# Side-chain changes in a minibinder against a Cyanovirin-N domain-containing protein

The target was a Cyanovirin-N domain-containing protein from Dikarya.

Target sequence: MQFNRLTLLIAAAALTGLSQAYVVQLYTGTECTGDSWERNVWDNTCAHEKGFQSFRMTTNGGSLQLMTIYSPQACAGVSTFQGCVTGVNSITLGQCFNAVNGAGGSNALSSYSSAAHCPN

Starting binder sequence: MKVEGLTIIFQEPGAEERMSKKLKKKLKRILKRIDREIKKVAKMPEPPPVFIAYHPEESDFTIIYDPDLPEPVKSVFRRVKAEEAQ

Backbone model:
């Protein structure tokens, strides 16, 4: 592998793009009970999932990433949870949060970067 | 909203109506470009919706795509974002 000063600058930009995903464990029940599975959510994407009622974040992600979770449409409509993946007052790794809409669950998670919502 | 072959959904209710006419025109131009570039690399008669996050304080938006799209299609979204940011 060859790194000179110019190559290092290009590689740094690519690494910054690759580090912009948060990872969650999603649970079928509330309070992180029931069956569960892992999902990584890359920045600027909308991940569709089968129904879940709670989650834990297991890997932060990019410093400006804003997590939003939705029900029952994909990444639009009723937000069941929103929080920053890093920084002050961010989502605590491993902490369980419910993401419910009345008696129903959630079906999608999105990410985008916002310094206005997630200042650090 | 529909732009060429793309179904566009704003994440927040009312965001499309709150977006300025000038910003909405820019969004539609970019989405038309994305649609053209996708058609060059894939046959998708019914592509999944594209989501828009409106950022009123920055007078800007983010185009949010499905991570399960074919890699050539995802590359279109990434490339257009990079080129439009110049």
């Amino acid at each position: 592998m060859q790194f000179n000063r110019l190559t290092l600058l290009i590689a740094a930009a690519a690494l910054t793009g690759l580090s912009q995903a948060y990872v969650v464990q999603l649970y079928t029940g509330t309070e992180c009970t029931g069956d569960s599975w892992e999902r990584n959510v890359w920045d600027n994407t909308c991940a569709h999932e089968k129904g879940f009622q709670s989650f834990r974040m297991t890997t932060n992600g990019g410093s400006l990433q804003l997590m939003t979770i939705y029900s029952p449409q994909a990444c639009a409509g009723v937000s069941t949870f929103q929080g920053c993946v890093t920084g002050v007052n961010s989502i605590t790794l491993g902490q369980c949060f419910n993401a419910v809409n009345g008696a129903g669950g959630s079906n999608a998670l999105s990410s985008y970067s916002s310094a206005a919502h997630c200042p650090n | 909203m529909k732009v060429e072959g793309l179904t566009i959904i704003f994440q927040e209710p009312g965001a499309e109506e709150r977006m300025s006419k000038k910003l909405k025109k820019k969004l539609k131009r970019i989405l038309k470009r994305i649609d053209r570039e996708i058609k060059k690399v894939a046959k998708m008669p019914e592509p999944p919706p594209v989501f828009i996050a409106y950022h009123p304080e920055e007078s800007d938006f983010t185009i949010i795509y499905d991570p399960d799209l074919p890699e050539p299609v995802k590359s279109v979204f990434r490339r257009v974002k990079a080129e439009e940011a110049q």

All structures and binding effects described here were computed, and none was measured.

## p.Asp66Tyr and p.Asp68Lys

Binder Asp66, on strand 4, grazed target Cys46 and His48, while Asp68, in the following loop, just reached target Arg39. With both changes made, the binder was predicted to bind far worse than the starting design. It could not be placed reliably on the target, so no contacts explained the loss, and both changes were dropped.

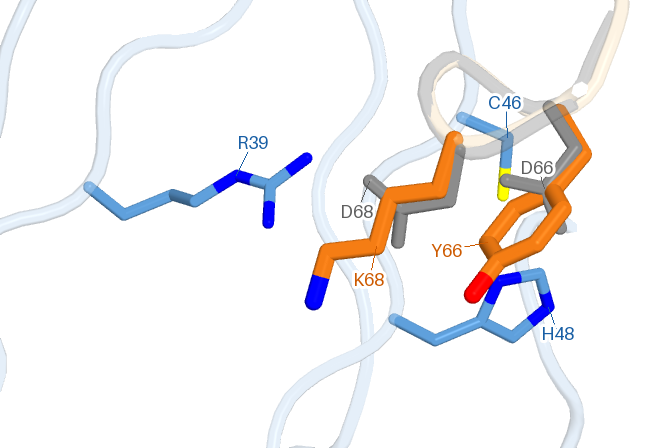
Changes p.Asp66Tyr and p.Asp68Lys laid onto the earlier pose, with old side chains gray, new ones orange, and target Arg39, Cys46 and His48 blue. Each close-up shows one of several predicted models, with close polar atoms joined by dashes; the text counts only contacts that most of the models share.

## p.Phe10Ile

Phe10, on the binder's strand 2, brushed target Ala76. The predicted outcome of isoleucine here, compared with the starting design, was a loss. Ile10 made no lasting contact, and its neighbour Gln11 lost a backbone hydrogen bond with target Gly77. The phenyl ring may have helped position the Gln11 loop.

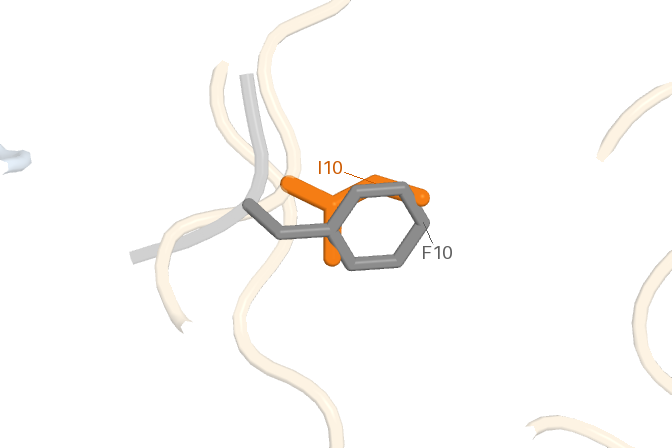
Change p.Phe10Ile, with no target residue near enough to draw.

## p.Asp66His

This variant changed only binder Asp66, which lay at the edge of target Cys46 and His48. The model suggested that histidine left affinity far lower than before. No dependable pose emerged to show why, but replacing Asp66 was evidently enough to do harm with Asp68 intact.

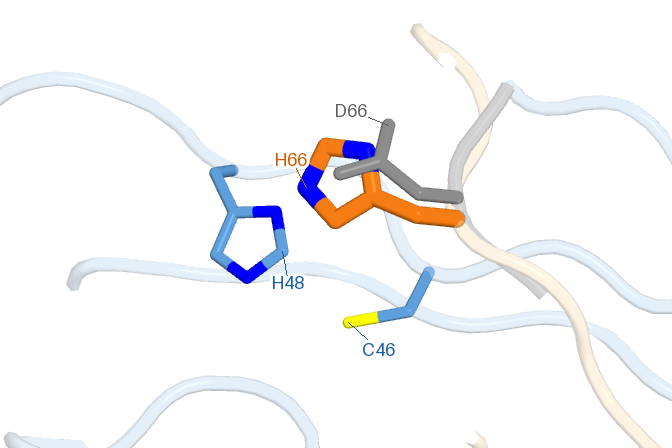
Change p.Asp66His laid onto the earlier pose, beside target Cys46 and His48.

## p.Pro67Met and p.Lys81Gln

Binder Pro67, just after strand 4, rested against target Thr45, Cys46 and Ala47, and Lys81, on the binder's helix 2, skimmed target Asn44. The prediction for the pair was a probable improvement, making this the best design so far.

Met67 kept the contacts with target Thr45 and Ala47, extended across Arg39, Asn40, Val41 and Trp42, and formed a backbone hydrogen bond with Cys46. Binder Gln81 remained peripheral. Proline has no amide hydrogen to donate, so replacing it plausibly extended the backbone pairing, although neither change was tested alone.

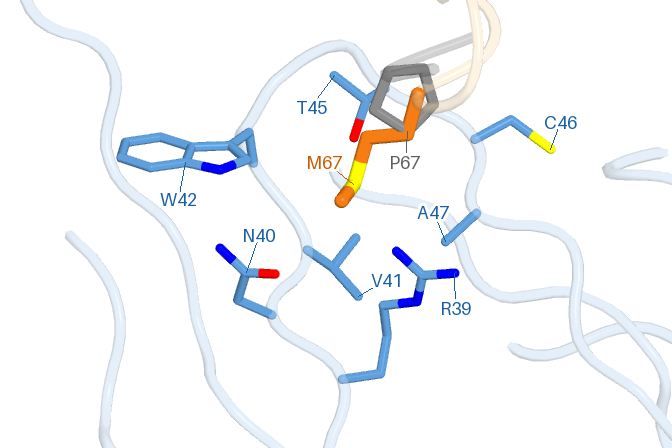
Change p.Pro67Met, with target Arg39 to Trp42 and Thr45 to Ala47.

## p.Phe51Met and p.Met67Tyr

Phe51, on the binder's strand 3, lay against target Cys46, Ala74 and Cys75, and binder Met67 covered target Arg39 to Trp42, Thr45 and Ala47. The variant was predicted to be strongly affinity-lowering.

Met51 no longer reached target Ala74. Tyr67 hydrogen-bonded to target Asn40 but gave up Arg39 and Val41, and binder Gln11 lost its bond to the target Cys75 backbone. A poorer fit at either site could have been responsible.

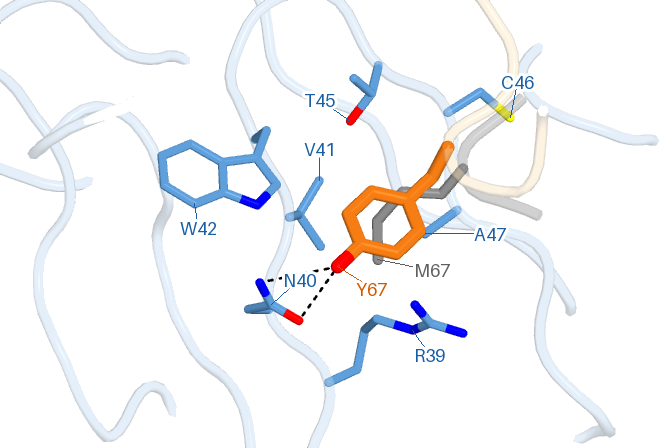
Change p.Met67Tyr, with target Arg39 to Trp42 and Thr45 to Ala47.

## p.Thr62Tyr and p.Gln81Tyr

Binder Thr62, on strand 4, leaned on target Tyr112, and binder Gln81 lightly met target Asn44. With tyrosine at both positions, the binder was expected to bind far worse. Its placement became uncertain. A large ring at position 62 might have crowded target Tyr112, but the two changes could not be separated.

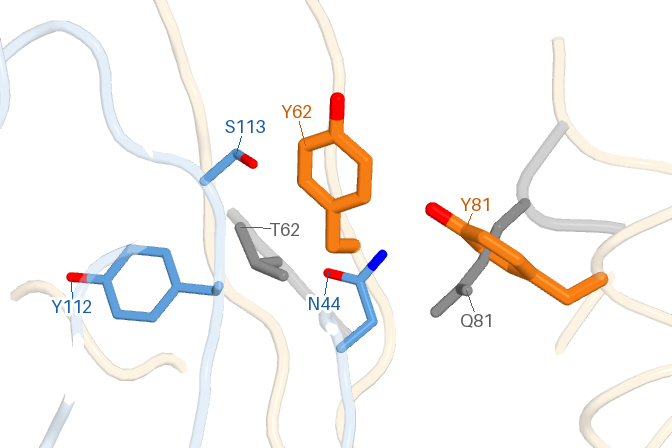
Changes p.Thr62Tyr and p.Gln81Tyr, with target Asn44, Tyr112 and Ser113.

## p.Tyr65Asn

Tyr65, on the binder's strand 4, paired its backbone with target Asn44 and Cys46 and lay against Asn44 and Thr45. Relative to the best design so far, the computed outcome was a large loss. Asn65 kept the backbone hydrogen bonds but lost the packing, which suggested that strand pairing needed the support of a broad side chain.

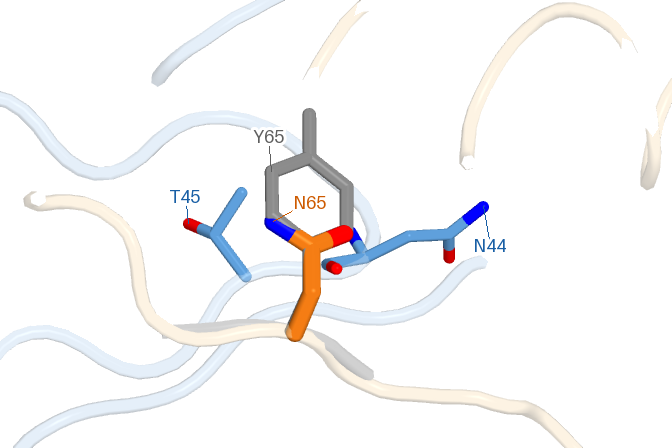
Change p.Tyr65Asn, beside target Asn44 and Thr45.

## p.Ile64Thr

Binder Ile64, also on strand 4, bridged target Asn44, Thr45, Cys46 and Tyr112. The model suggested that threonine left affinity much lower. Thr64 retained all but the Tyr112 contact. Besides shortening the side chain, the change put a hydroxyl into a packed site, where shedding its water was probably costly.

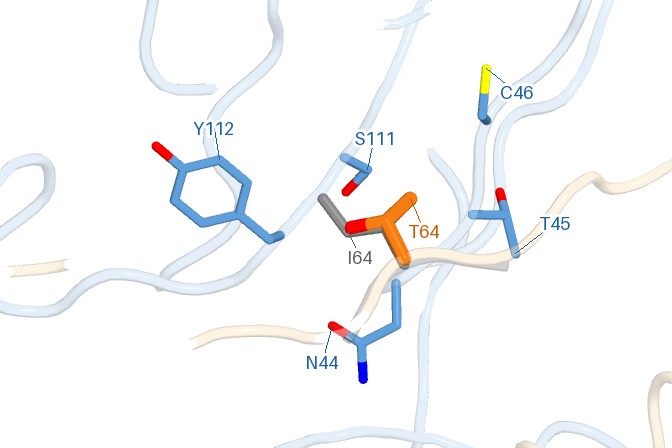
Change p.Ile64Thr, with target Asn44 to Cys46, Ser111 and Tyr112.

## p.His55Met

His55, on the binder's strand 3, sat against target Tyr112. Methionine here was modelled as a probable improvement and was carried forward.

Met55 met the same ring, while binder Glu58 gained hydrogen bonds to target Ser114 and the backbone of Ala115 and Ala116. A flexible, nonpolar side chain may have fitted the tyrosine better and let the nearby binder loop settle onto the target.

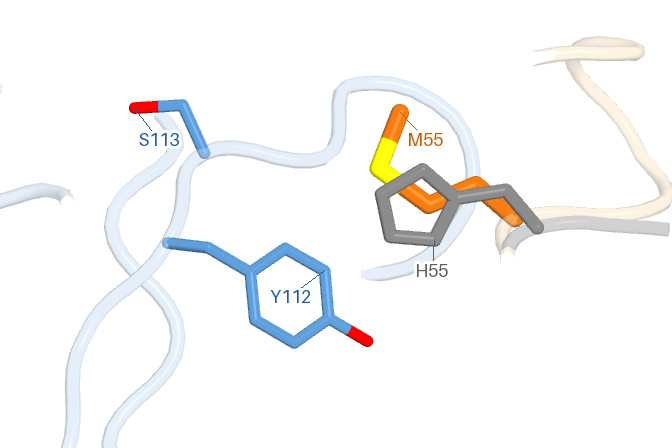
Change p.His55Met, beside target Tyr112 and Ser113.

## p.Asp66Gln

In the best design so far, binder Asp66 now hydrogen-bonded to target His48. The glutamine variant was predicted to be sharply affinity-lowering.

Gln66 bonded to the backbone of target Ser79 instead. Binder Thr62 lost contact with target Asn44, binder Met67 with target Val41, and binder Asp68 lost its salt bridge to target Arg39. Such scattered losses suggested that the short carboxylate helped keep the binder seated.

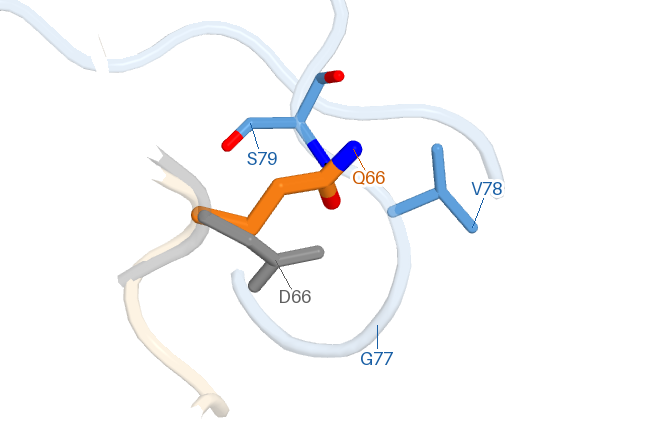
Change p.Asp66Gln, with the old binder laid onto the new pose near target Gly77, Val78 and Ser79.

## p.Ile63Gln and p.Asp66Ala

On the binder's strand 4, Ile63 only grazed target Asn44, while Asp66 bonded to target His48. With both replaced, the binder was predicted to bind far worse. There was no trustworthy pose to interpret. The result agreed with the other Asp66 replacements, though making position 63 polar might also have disturbed the binder's fold.

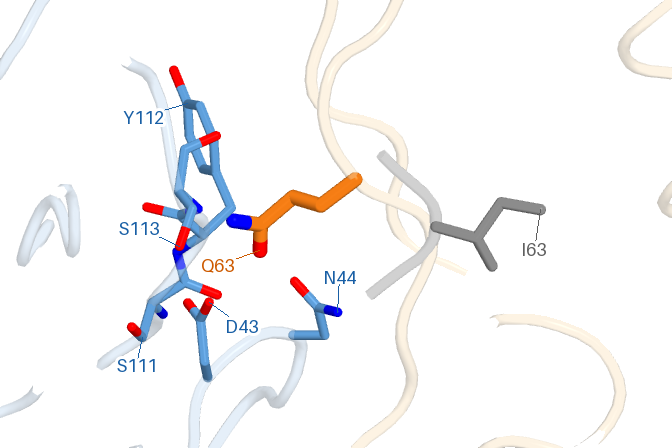
Change p.Ile63Gln laid onto the earlier pose, with target Asp43, Asn44 and Ser111 to Ser113.

## p.Phe51Ala and p.Glu58Gln

Binder Phe51 covered target Cys46 and Ala74 to Ala76, and binder Glu58 hydrogen-bonded to the target loop from Ser114 to Ala116. The predicted outcome against the best design so far was a heavy loss.

Ala51 scarcely reached target Cys75, and Gln58 kept only glancing contact with the target loop. A nonpolar patch and a polar anchor had gone together, so neither change could take all the blame.

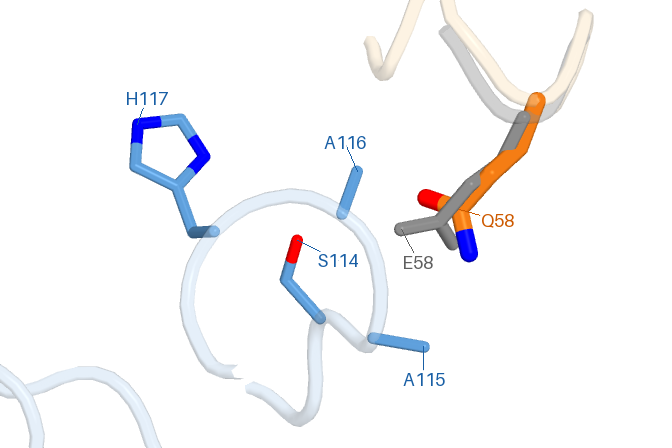
Change p.Glu58Gln, with target Ser114 to His117.

## p.Met67Lys

Binder Met67 spanned target Arg39 to Trp42, Thr45 and Ala47. The model suggested that lysine left affinity lower than before.

Lys67 hydrogen-bonded to target Asn40 and kept the backbone bond with Cys46, but lost Val41, Trp42 and Thr45. The salt bridge from binder Asp68 to target Arg39 also disappeared. A positive charge beside that arginine probably added to the cost of the lost packing.

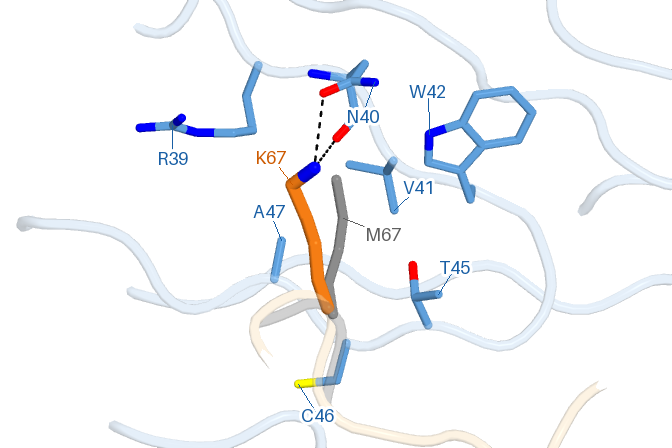
Change p.Met67Lys, with target Arg39 to Trp42 and Thr45 to Ala47.

## p.Ala53Asp

Ala53, on the binder's strand 3, touched target Tyr112. The prediction for aspartate was a probable impairment, and a large one.

Asp53 hydrogen-bonded to that tyrosine, but binder Gln11 lost its bonds with target Gly77 and Ser110, and binder Phe51 slipped off target Ala76. Accommodating a larger, charged group seemed to cost more than the new bond returned.

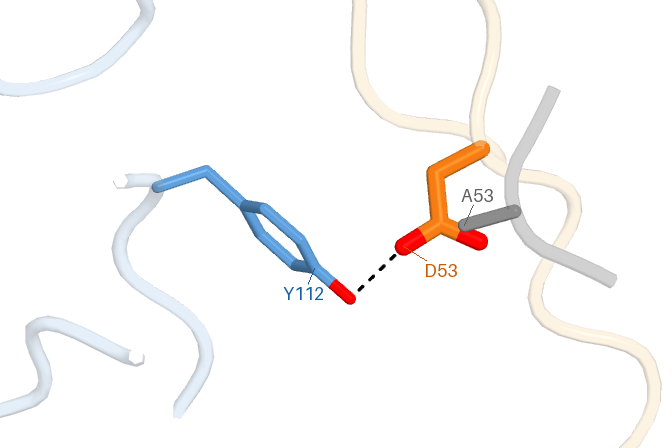
Change p.Ala53Asp, beside target Tyr112.

## p.Phe51Arg

The ring of binder Phe51 lay over target Cys46, Ala74, Cys75 and Ala76. The arginine variant was computed to be strongly affinity-lowering. No reliable complex emerged, but a charged group would plausibly be a poor match for this patch of cysteines and alanines.

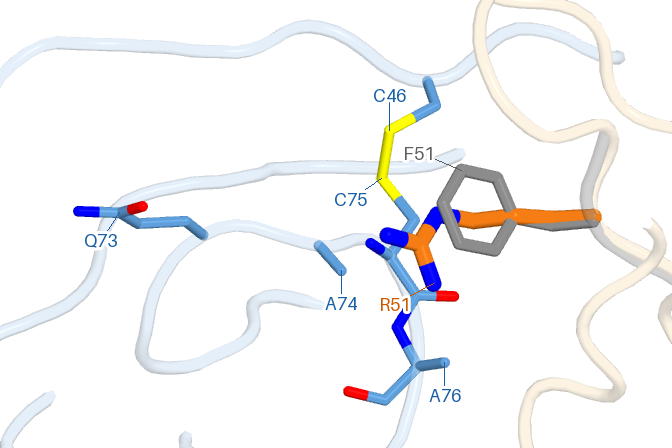
Change p.Phe51Arg laid onto the earlier pose, with target Cys46 and Gln73 to Ala76.

## p.Glu58Val

Binder Glu58 reached from its loop to hydrogen-bond with target Ser114 and the backbone of Ala115 and Ala116. With valine there, the binder was expected to bind far worse. Val58 held no persistent contact, probably because its side chain was too short and had no polar tip.

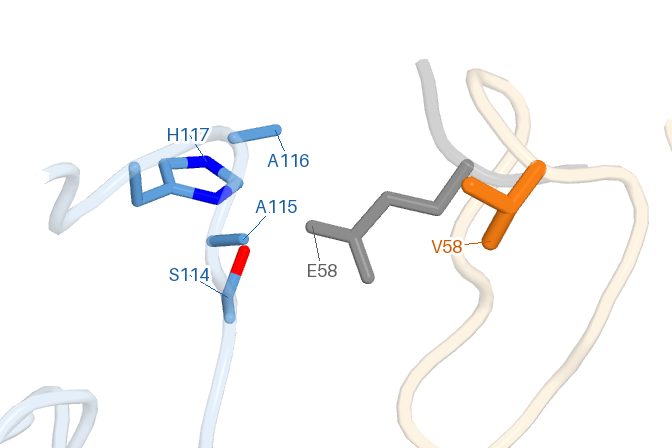
Change p.Glu58Val, with target Ser114 to His117.

## p.Met67Gln

The side chain of binder Met67 lay across target Arg39 to Trp42, Thr45 and Ala47 without hydrogen-bonding to them. The predicted outcome for glutamine was a gain, and this became the best design so far.

Gln67 hydrogen-bonded to the backbone of target Asn40 and Trp42 and to the side chains of Asn40 and Thr45. It still touched target Val41, Trp42, Thr45 and Ala47 and kept the backbone bond with Cys46. A neutral amide of about methionine's length apparently satisfied the site's polar groups while preserving most of the fit.

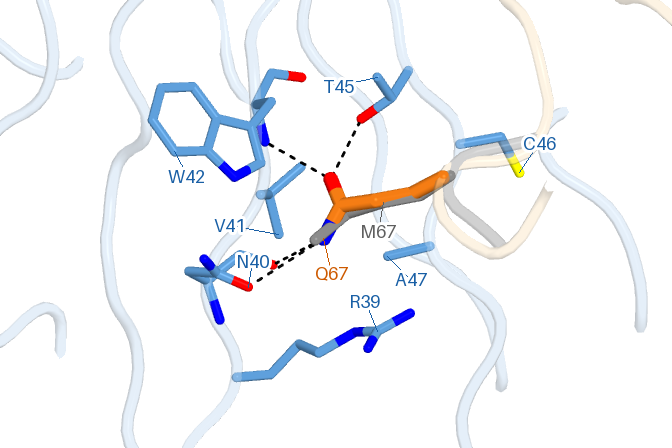
Change p.Met67Gln, with target Arg39 to Trp42 and Thr45 to Ala47.

## p.Glu58Tyr and p.Ile64Val

Binder Glu58 held the target's Ser114 to Ala116 loop, and binder Ile64 touched target Asn44 to Cys46 and Tyr112. The model suggested that the pair left affinity about where it was, and neither change was kept.

Tyr58 preserved the bonds to the target's Ala115 and Ala116 backbone but not to Ser114, and Val64 lost target Tyr112. Binder Asp66 gained a bond to target His48, while binder Gln11 lost one to target Tyr70. Valine gave up the same contact as threonine had, hinting that polarity was threonine's greater problem, although Tyr58 could have compensated here.

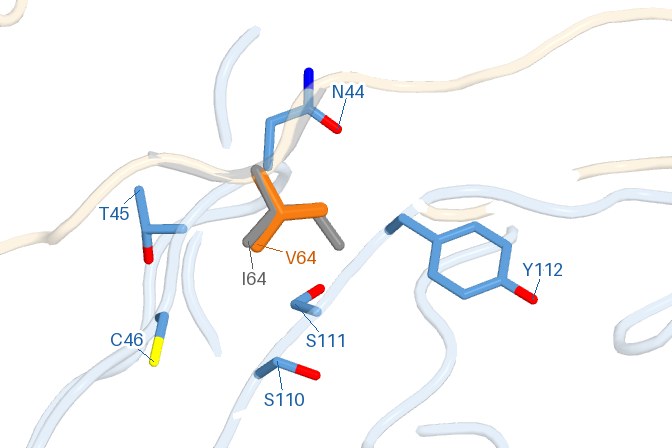
Change p.Ile64Val, with target Asn44 to Cys46 and Ser110 to Tyr112.

## p.Thr62Ser

Binder Thr62 rested against target Tyr112. Serine was modelled as a probable wash and was not adopted. Ser62 kept that contact, and binder Glu58 added packing against target Ser114. The threonine methyl group appeared dispensable.

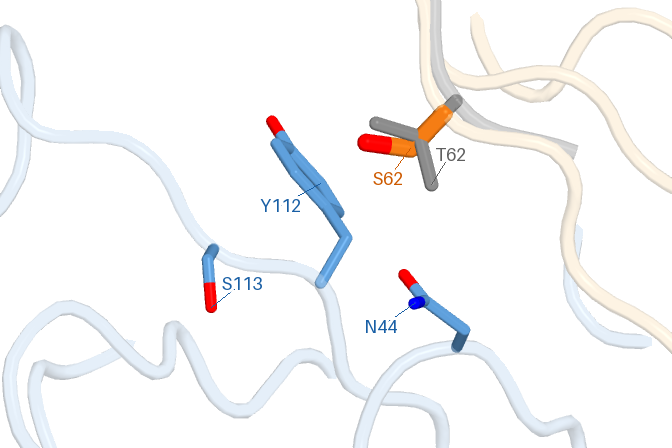
Change p.Thr62Ser, with target Asn44, Tyr112 and Ser113.

## The design with p.His55Met, p.Pro67Gln and p.Lys81Gln

The best design overall carried these three changes. It was predicted to bind far better than the starting design, with a confidently modelled interface.

Final binder sequence: MKVEGLTIIFQEPGAEERMSKKLKKKLKRILKRIDREIKKVAKMPEPPPVFIAYMPEESDFTIIYDQDLPEPVKSVFRRVQAEEAQ

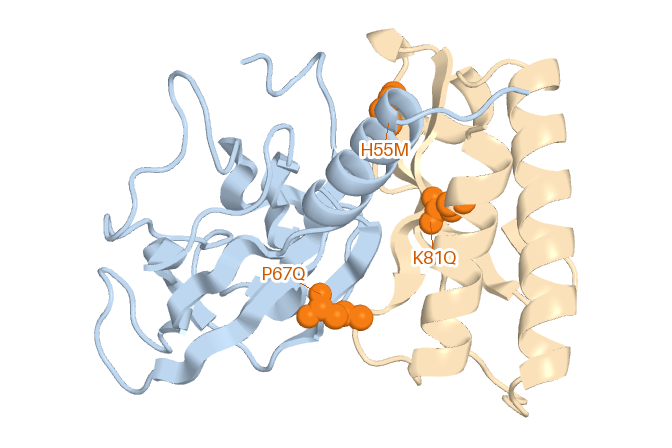
The final complex, with the target pale blue, the binder pale orange, and side chains that differ from the start as orange spheres.

## What this target wants from a binder

The predictions favored a binder strand paired with target Asn44 and Cys46, carrying a nonpolar residue at position 64, a broad side chain such as tyrosine at 65, and aspartate at 66. Every variant replacing Asp66 fared far worse, which its modest contacts did not fully explain. At binder position 67, glutamine did best, combining packing with hydrogen bonds, while neighbouring Asp68 paired with target Arg39.

Around that strand, the predictions favored binder Phe51 over the target's cysteine and alanine patch, and binder Ala53, Met55 and a small Thr62 or Ser62 around target Tyr112. Binder Gln11, with Phe10 retained beside it, bonded to target Tyr70, Cys75, Gly77 and Ser110. Binder position 58 appeared to need a long side chain that bonded to the target's Ala115 and Ala116 backbone, as glutamate did and, in a paired variant, tyrosine.

They disfavored arginine at binder position 51, aspartate at 53, valine at 58, small polar residues at 64 and 65, and lysine at 67. New hydrogen bonds accompanied better predicted binding only when the surrounding contacts largely survived.